# Design review: a minibinder for the exodeoxyribonuclease 7 small subunit

The target was the small subunit of exodeoxyribonuclease 7 from Acidobacteriota, or possibly one domain of it.

Target sequence: MTNPNPSFDDGLDRLEALVQRLEAGNLGLEDALREFEEGVGLSRTLQQQLAAAQRRVEVLKQGLGGEYRAEPLEGDQA

Its site was a mostly helical surface on which leucine, valine and phenylalanine side chains lay among acidic and other polar groups. A 70-residue minibinder met it chiefly through its first helix.

Starting binder sequence: MSPGDREEERRRINARKYELMVQALKLEGLIRKASRQPSIDGGASPAQARHASSLQAELAETLAELGALP

Co-folded model of the target and the binder:
């Protein structure tokens, strides 16, 4: 039963799991760097999810006329 | 410098890199956890805003130290 729309809390749990793997100290430096970069990317995704949700609430509170900005301050990342 | 000294220095540098990566991700988690608070009139309280800014400053310092290692 996997939710295709991951919650912010689910993303936080994943980030904490990455930290615990690194803290265990069983990774080589290259593997640790790979896990680190994944964690940074996940953290960035969480920030974007929060910002997008806050904008949607603000737009709805203003009684939107079908108008919105499609370009947030970030883009896709490789 | 002896070969043993060079190898031990490399191990110390790599251990420090590892520590900094762990610390940076812990800070990332704390920053995102702090950001999830419910939205209210001005968002976070002033104390919560100062705490979040302090965490972000620590993260920036941690990343700068990590990037300075060879």
């Amino acid at each position: 039963m996997t939710n295709p729309n991951p919650s912010f809390d689910d993303g936080l749990d994943r980030l904490e799991a990455l930290v615990q793997r690194l803290e265990a100290g069983n990774l080589g430096l290259e593997d640790a760097l790979r896990e680190f970069e994944e964690g940074v990317g996940l953290s960035r995704t969480l920030q974007q999810q929060l910002a997008a949700a806050q904008r949607r609430v603000e737009v709805l509170k203003q009684g939107l006329g079908g108008e919105y900005r499609a370009e947030p301050l970030e883009g896709d990342q490789a | 410098m002896s070969p043993g000294d060079r190898e031990e220095e490399r191990r110390r540098i790599n251990a420090r890199k590892y520590e900094l990566m762990v610390q940076a991700l812990k800070l990332e988690g704390l920053i995102r956890k702090a950001s999830r608070q419910p939205s209210i009139d001005g968002g976070a309280s002033p104390a919560q805003a100062r705490h979040a800014s302090s965490l972000q400053a620590e993260l920036a310092e941690t990343l700068a130290e990590l990037g300075a290692l060879p």

All structures and binding effects described here were computed rather than measured. Each candidate was made from and compared with the reference, meaning the best design so far, initially the starting binder.

## 1. Glutamate in place of Lys26

With glutamate in place of the binder's Lys26, predicted affinity fell. The first-helix lysine had rested against target Val19 and formed a salt bridge with target Glu23. Glutamate kept the valine contact but brought a negative charge close to Glu23, probably turning attraction into repulsion. The reference kept its lysine.

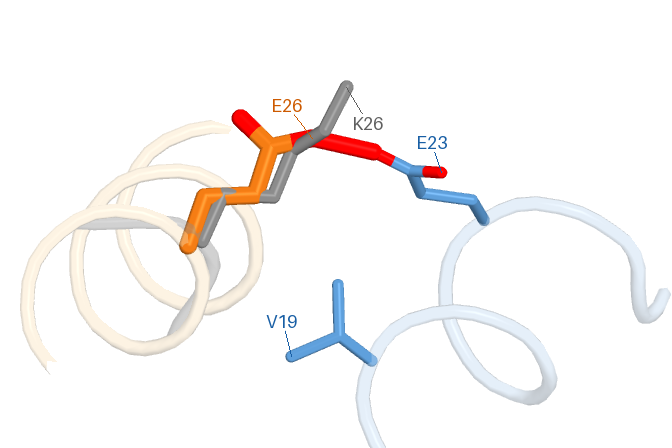
Glutamate (new side chain, orange) in place of Lys26 (old side chain, gray), with target Val19 and Glu23 in blue. Only one of the repeated predictions is pictured each time, with dashes for its possible hydrogen bonds; the text goes by what most predictions agree on, which may be fewer bonds.

## 2. Changes at Leu25, Lys26 and Arg36

Phenylalanine in place of Leu25, glutamine in place of Lys26 and proline in place of Arg36 brought a large predicted loss. The candidate could not be placed reliably on the target. In the reference, Leu25 lay against target Leu22, Phe36 and Gly39, while Lys26 and Arg36 paired with target Glu23 and Asp9. Added bulk, lost charges and a helix-disrupting proline were all plausible causes, and none of the changes was kept.

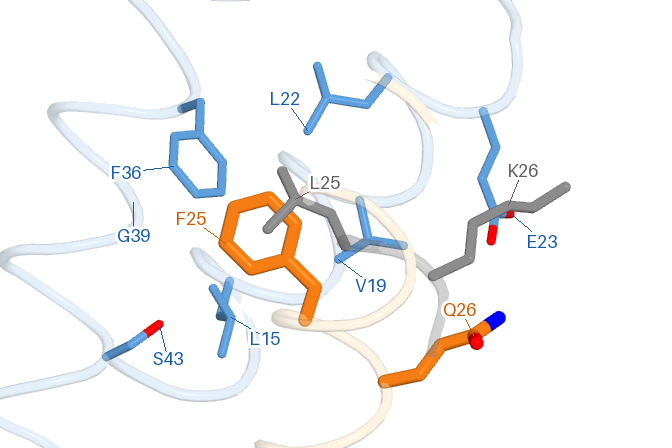
Phenylalanine in place of Leu25 and glutamine in place of Lys26, with target residues including Val19, Leu22, Glu23 and Phe36.

## 3. Alanine in place of Lys33

Alanine in place of the binder's Lys33 was computed to be strongly unfavorable and was dropped. Its binding arrangement was uncertain. Lysine had only grazed target Leu12 and Glu16, so its contacts did not explain so large an effect, although longer-range attraction to the glutamate may have mattered.

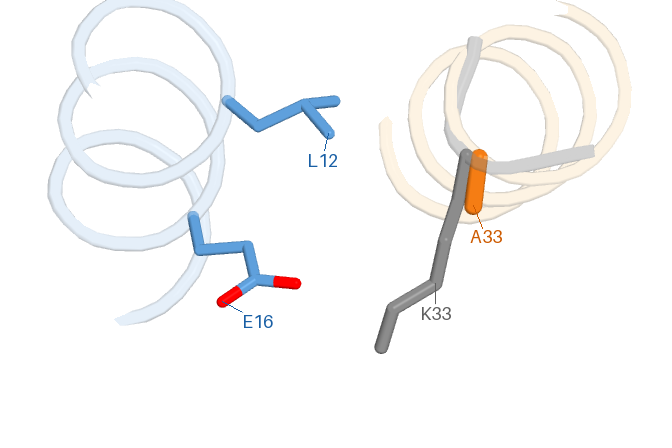
Alanine in place of Lys33, overlaid on the reference pose beside target Leu12 and Glu16.

## 4. Changes at Tyr18, Leu25 and Lys26

Histidine in place of Tyr18, isoleucine in place of Leu25 and leucine in place of Lys26 were predicted to destabilize the complex greatly. Tyrosine had hydrogen-bonded to the backbone of target Leu22 and touched target Gly25, Leu27 and Ala32. With no dependable model of the new complex, its replacement could not be weighed against the altered shape at 25 or the lost charge at 26. The reference stood.

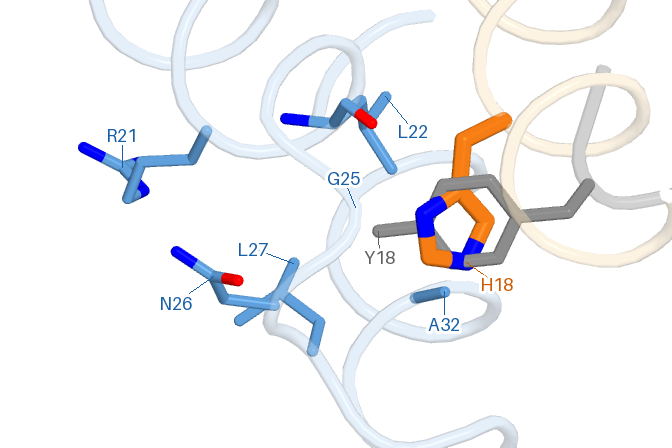
Histidine in place of Tyr18, among target residues including Leu22, Gly25, Leu27 and Ala32.

## 5. Leucine in place of Lys26

Leucine in place of Lys26, on its own, made predicted affinity fall sharply and was not retained. Leucine could not supply the salt bridge to target Glu23, which suggested that a nonpolar chain was insufficient here. The candidate's placement was unresolved, however, and the contacts did not explain why it fared worse than the charge reversal.

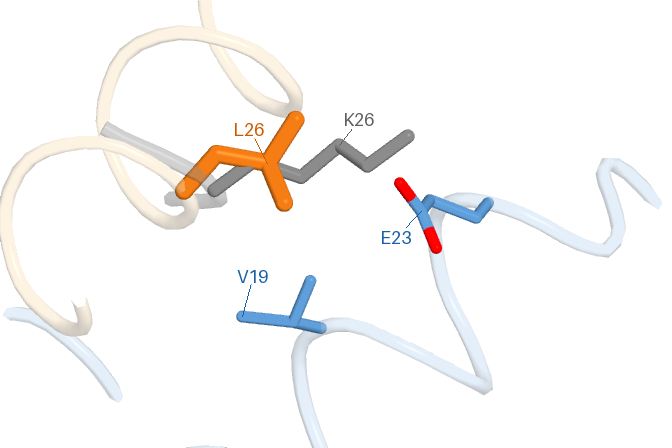
Leucine in place of Lys26, with target Val19 and Glu23.

## 6. Valine in place of Leu66

For valine in place of Leu66, the predicted effect was strongly negative. Leucine had reached from the binder's second helix to target Phe36. The shorter, beta-branched valine may have fallen short of that ring or supported the helix less well, but no trustworthy bound structure emerged to settle this. Leu66 stayed.

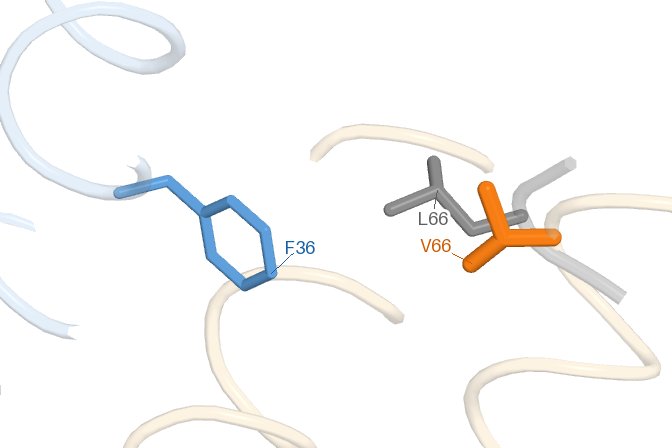
Valine in place of Leu66, with target Phe36.

## 7. Changes at Tyr18, Lys26 and Arg32

Glutamate in place of Tyr18, isoleucine in place of Lys26 and aspartate in place of Arg32 were computed to be highly unfavorable and were discarded. Arginine had hydrogen-bonded to target Ser43 and Gln47, whereas the new contacts could not be assigned. Making the binder more negative probably suited this acidic target poorly, though losing Lys26 might have sufficed.

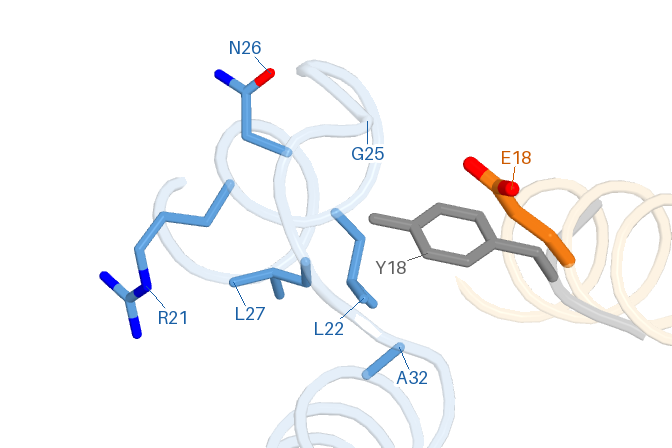
Glutamate in place of Tyr18, superimposed on the reference pose near target Leu22, Gly25, Leu27 and Ala32.

## 8. Changes at Asn14, Met21 and Leu25

Serine in place of Asn14, alanine in place of Met21 and phenylalanine in place of Leu25 produced a large predicted loss. Asparagine had touched target Leu29, and methionine had covered target Ala32, Leu33 and Phe36. Shrinking both while enlarging residue 25 may have spoiled the nonpolar fit, but the bound geometry was too uncertain to tell. The reference was unchanged.

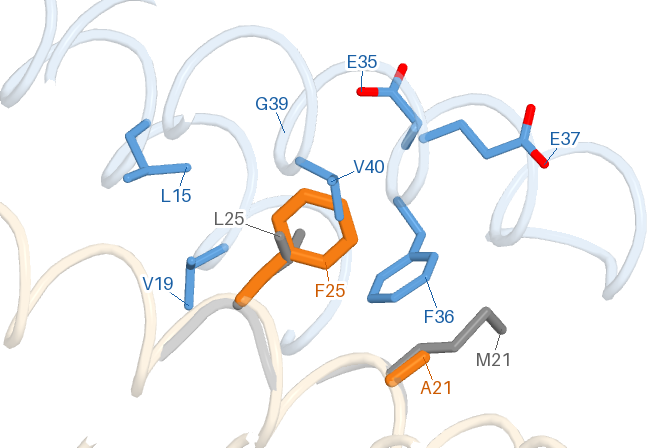
Phenylalanine in place of Leu25 and alanine in place of Met21, overlaid on the reference pose near target Val19, Phe36, Gly39 and Val40.

## 9. Phenylalanine in place of Ser39

With phenylalanine in place of the binder's Ser39, predicted affinity rose. Serine had made no consistent contact, whereas the ring lay against target Leu50, Ala53 and Gln54. Burying this additional surface at the end of the first helix apparently outweighed the loss of a hydrogen bond from binder Arg32 to target Gln47. This candidate became the reference.

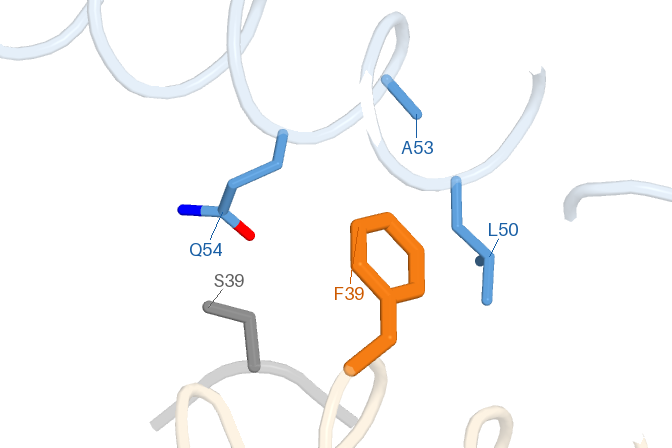
Phenylalanine in place of Ser39, with target Leu50, Ala53 and Gln54.

## 10. Changes at Leu25, Glu28 and Lys33

Tyrosine in place of Leu25, leucine in place of Glu28 and histidine in place of Lys33 were predicted to destabilize the complex severely and were set aside. In the new reference, Glu28 hydrogen-bonded to target Ser43, and Lys33 touched target Leu12 and formed a salt bridge with target Glu16. The candidate had no convincing placement. Lost polar interactions or the larger ring at 25 could have been responsible.

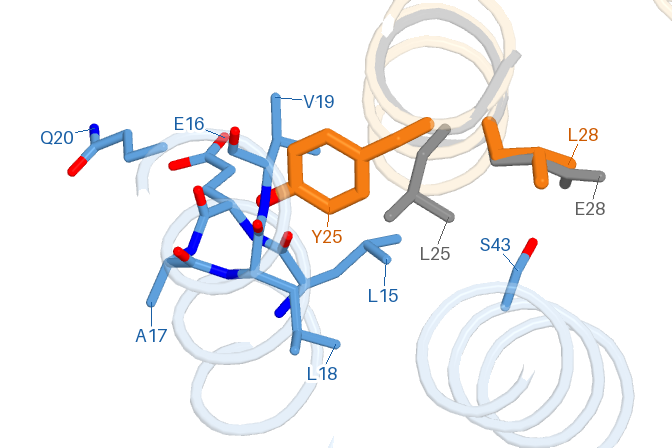
Tyrosine in place of Leu25 and leucine in place of Glu28, laid over the reference pose near target Leu15, Leu18, Val19 and Ser43.

## 11. Asparagine in place of Arg36

The predicted effect of asparagine in place of the binder's Arg36 was negative. Asparagine preserved contact with target Phe8 and added target Leu50, but lost the salt bridge to target Asp9. The charge pair seemed to be worth more than the extra packing, and arginine remained.

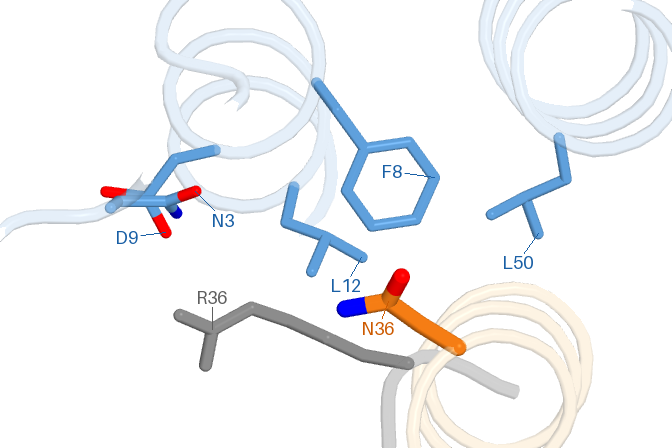
Asparagine in place of Arg36, with target residues including Phe8, Asp9 and Leu50.

## 12. Isoleucine in place of Tyr18

Isoleucine in place of Tyr18 was computed to be favorable. Tyrosine's hydrogen bonds to the backbone of target Leu22 and Gly25 disappeared, and isoleucine settled against target Leu29 and Ala32. Binder Lys26 also lost its packing against target Glu23, though not the salt bridge. A compact hydrophobic group may have fitted this nonpolar patch well enough to offset those losses. Ile18 joined Phe39 in the reference.

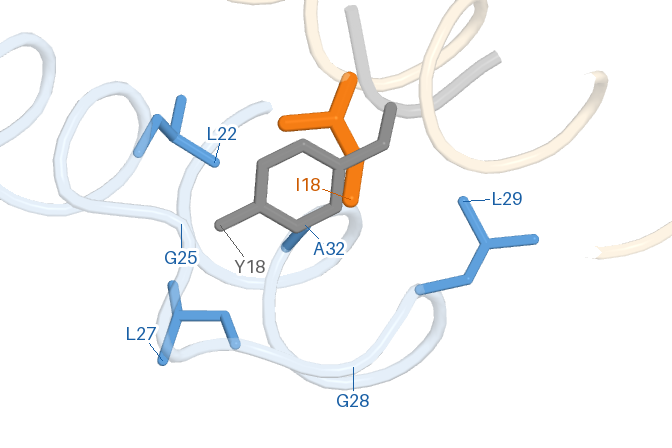
Isoleucine in place of Tyr18, with target residues including Leu22, Gly25, Leu29 and Ala32.

## 13. Methionine in place of Ile18

Methionine in place of Ile18 gave a predicted loss. It still touched target Leu29 but no longer Ala32, and farther along the helix binder Phe39 lost contact with target Gln54. Shape therefore seemed to matter as well as hydrophobicity, with the flexible chain filling the patch less well than the branched one. Isoleucine was retained.

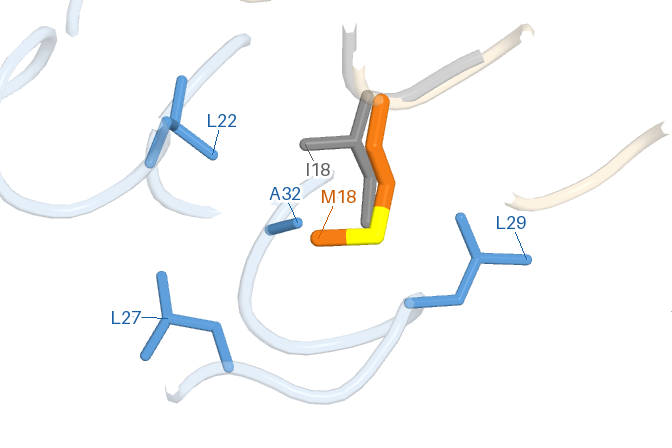
Methionine in place of Ile18, with target Leu22, Leu27, Leu29 and Ala32.

## 14. Changes at Arg32, Lys33 and Arg36

With histidine in place of Arg32, arginine in place of Lys33 and glutamine in place of Arg36, predicted affinity fell. Histidine maintained hydrogen bonding to target Ser43, and the new arginine kept the salt bridge to target Glu16. Glutamine touched target Phe8 but gave up the pairing with target Asp9. That echoed candidate 11 and was the likeliest cause, though it was not isolated here. The reference stood.

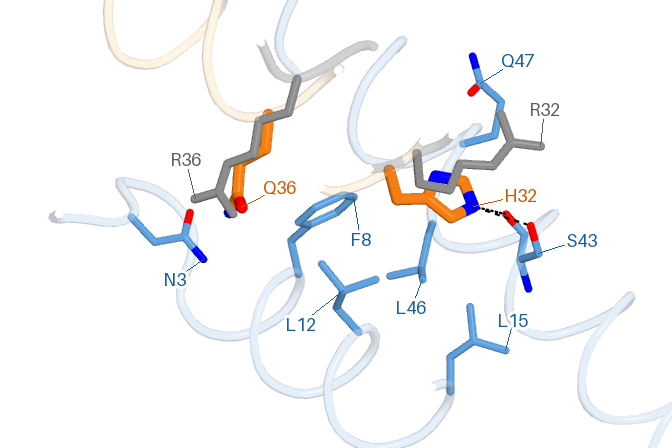
Histidine in place of Arg32 and glutamine in place of Arg36, near target Phe8, Ser43, Leu46 and Gln47.

## 15. Changes at Val22, Gly29 and Arg32

Lysine in place of Val22, methionine in place of Gly29 and phenylalanine in place of Arg32 had a strongly negative predicted effect and were not carried forward. Lysine touched target Leu22 and Glu23 as valine had, while methionine reached target Leu15 and Glu16. Phenylalanine added packing against target Phe8 and Leu12 but could not hydrogen-bond to target Ser43, and binder Leu25 lost contact with target Val19. Crowding, or covering the serine with a nonpolar ring, may have outweighed the new contacts.

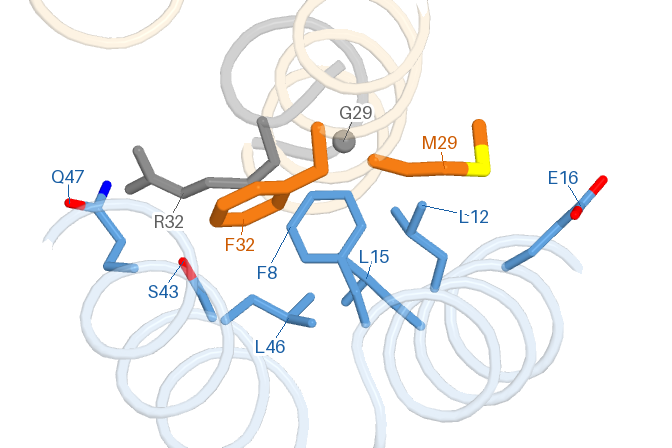
Phenylalanine in place of Arg32 and methionine in place of Gly29, near target Phe8, Leu12, Leu15, Glu16 and Ser43.

## 16. Glutamine in place of Leu63

Glutamine in place of Leu63 left predicted affinity essentially unchanged. This second-helix leucine had only brushed target Phe36, and glutamine made no persistent contact, consistent with a peripheral position. The reference kept leucine.

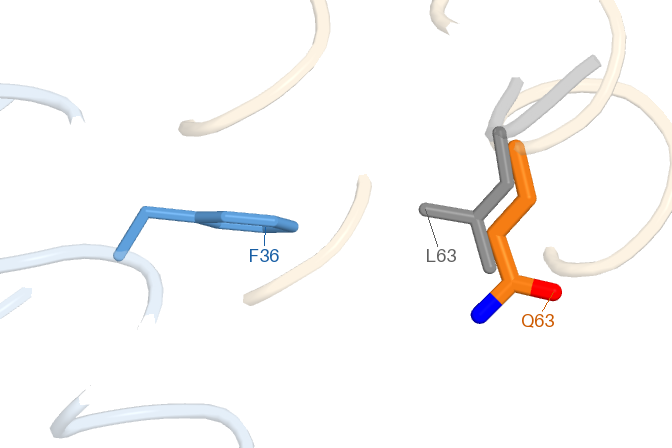
Glutamine in place of Leu63, with target Phe36.

## 17. Other changes at Val22, Gly29 and Arg32

Alanine in place of Val22, isoleucine in place of Gly29 and asparagine in place of Arg32 were predicted to stabilize the complex. Alanine kept contact with target Leu22 but not Glu23. Isoleucine lay against target Leu15 and Glu16, where glycine had offered almost nothing. Asparagine hydrogen-bonded to target Ser43 and Gln47 and touched target Phe8 and Leu46.

Nearby, binder Ser35 gained a hydrogen bond to target Gln47, binder Arg36 took over contact with target Leu50 from Phe39, and binder Leu25 lost target Val19. Filling the space at 29 while keeping a polar partner at 32 may explain the contrast with candidate 15, but no single change could be credited. All three entered the reference.

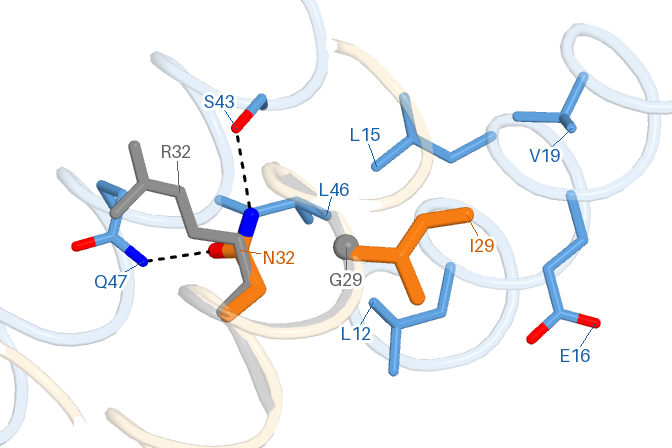
Asparagine in place of Arg32 and isoleucine in place of Gly29, near target Leu15, Glu16, Ser43, Leu46 and Gln47.

## 18. Phenylalanine in place of Leu25

Phenylalanine in place of Leu25, this time alone, was computed to be strongly unfavorable. The ring kept leucine's contacts with target Phe36, Gly39 and Val40 and added target Leu18, Val19 and Leu22. However, binder Asn32 and Ser35 lost their hydrogen bonds to target Gln47, and Asn32 no longer packed against it. The bulkier group may have shifted the helix enough to loosen that polar region. Leucine stayed.

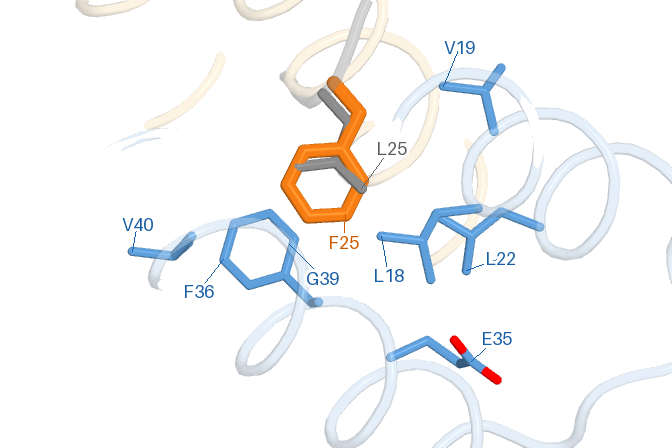
Phenylalanine in place of Leu25, among target Leu18, Val19, Leu22, Phe36, Gly39 and Val40.

## The resulting design and the target's preferences

Candidate 17 was the best overall, with a confidently modelled interface and a large predicted gain over the start. It carried isoleucine in place of Tyr18, alanine in place of Val22, isoleucine in place of Gly29, asparagine in place of Arg32 and phenylalanine in place of Ser39.

Final binder sequence: MSPGDREEERRRINARKIELMAQALKLEILINKASRQPFIDGGASPAQARHASSLQAELAETLAELGALP

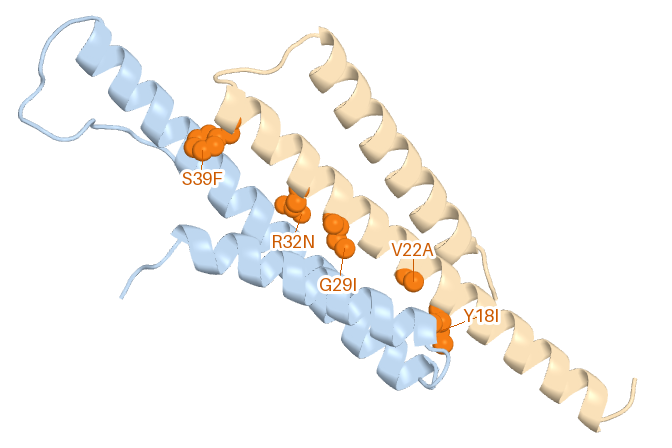
The whole final complex, with the target in pale blue, the binder in pale orange and side chains that differ from the start as orange spheres.

The predictions favored a fitted nonpolar face along the binder's first helix: branched Ile18 against target Leu29 and Ala32, Met21 and Leu25 around target Phe36, and aromatic Phe39 against target Ala53, Gln54 and Val57. On the second helix, leucine was preferred at 66, also against target Phe36, while 63 tolerated glutamine. A small residue at 22, isoleucine at 29 and asparagine at 32 were favored as a set.

They also favored positive side chains at binder positions 26, 33 and 36, opposite target Glu23, Glu16 and Asp9. The best design paired target Ser43 and Gln47 with hydrogen-bonding groups at binder positions 28, 32 and 35, though none of these positions was tested alone.

The predictions argued against removing those positive charges, shortening Leu66 to valine, using methionine instead of isoleucine at 18, or putting an aromatic ring at 25. Extra packing was not a sufficient guide, since several candidates gained contacts while their predicted affinity fell.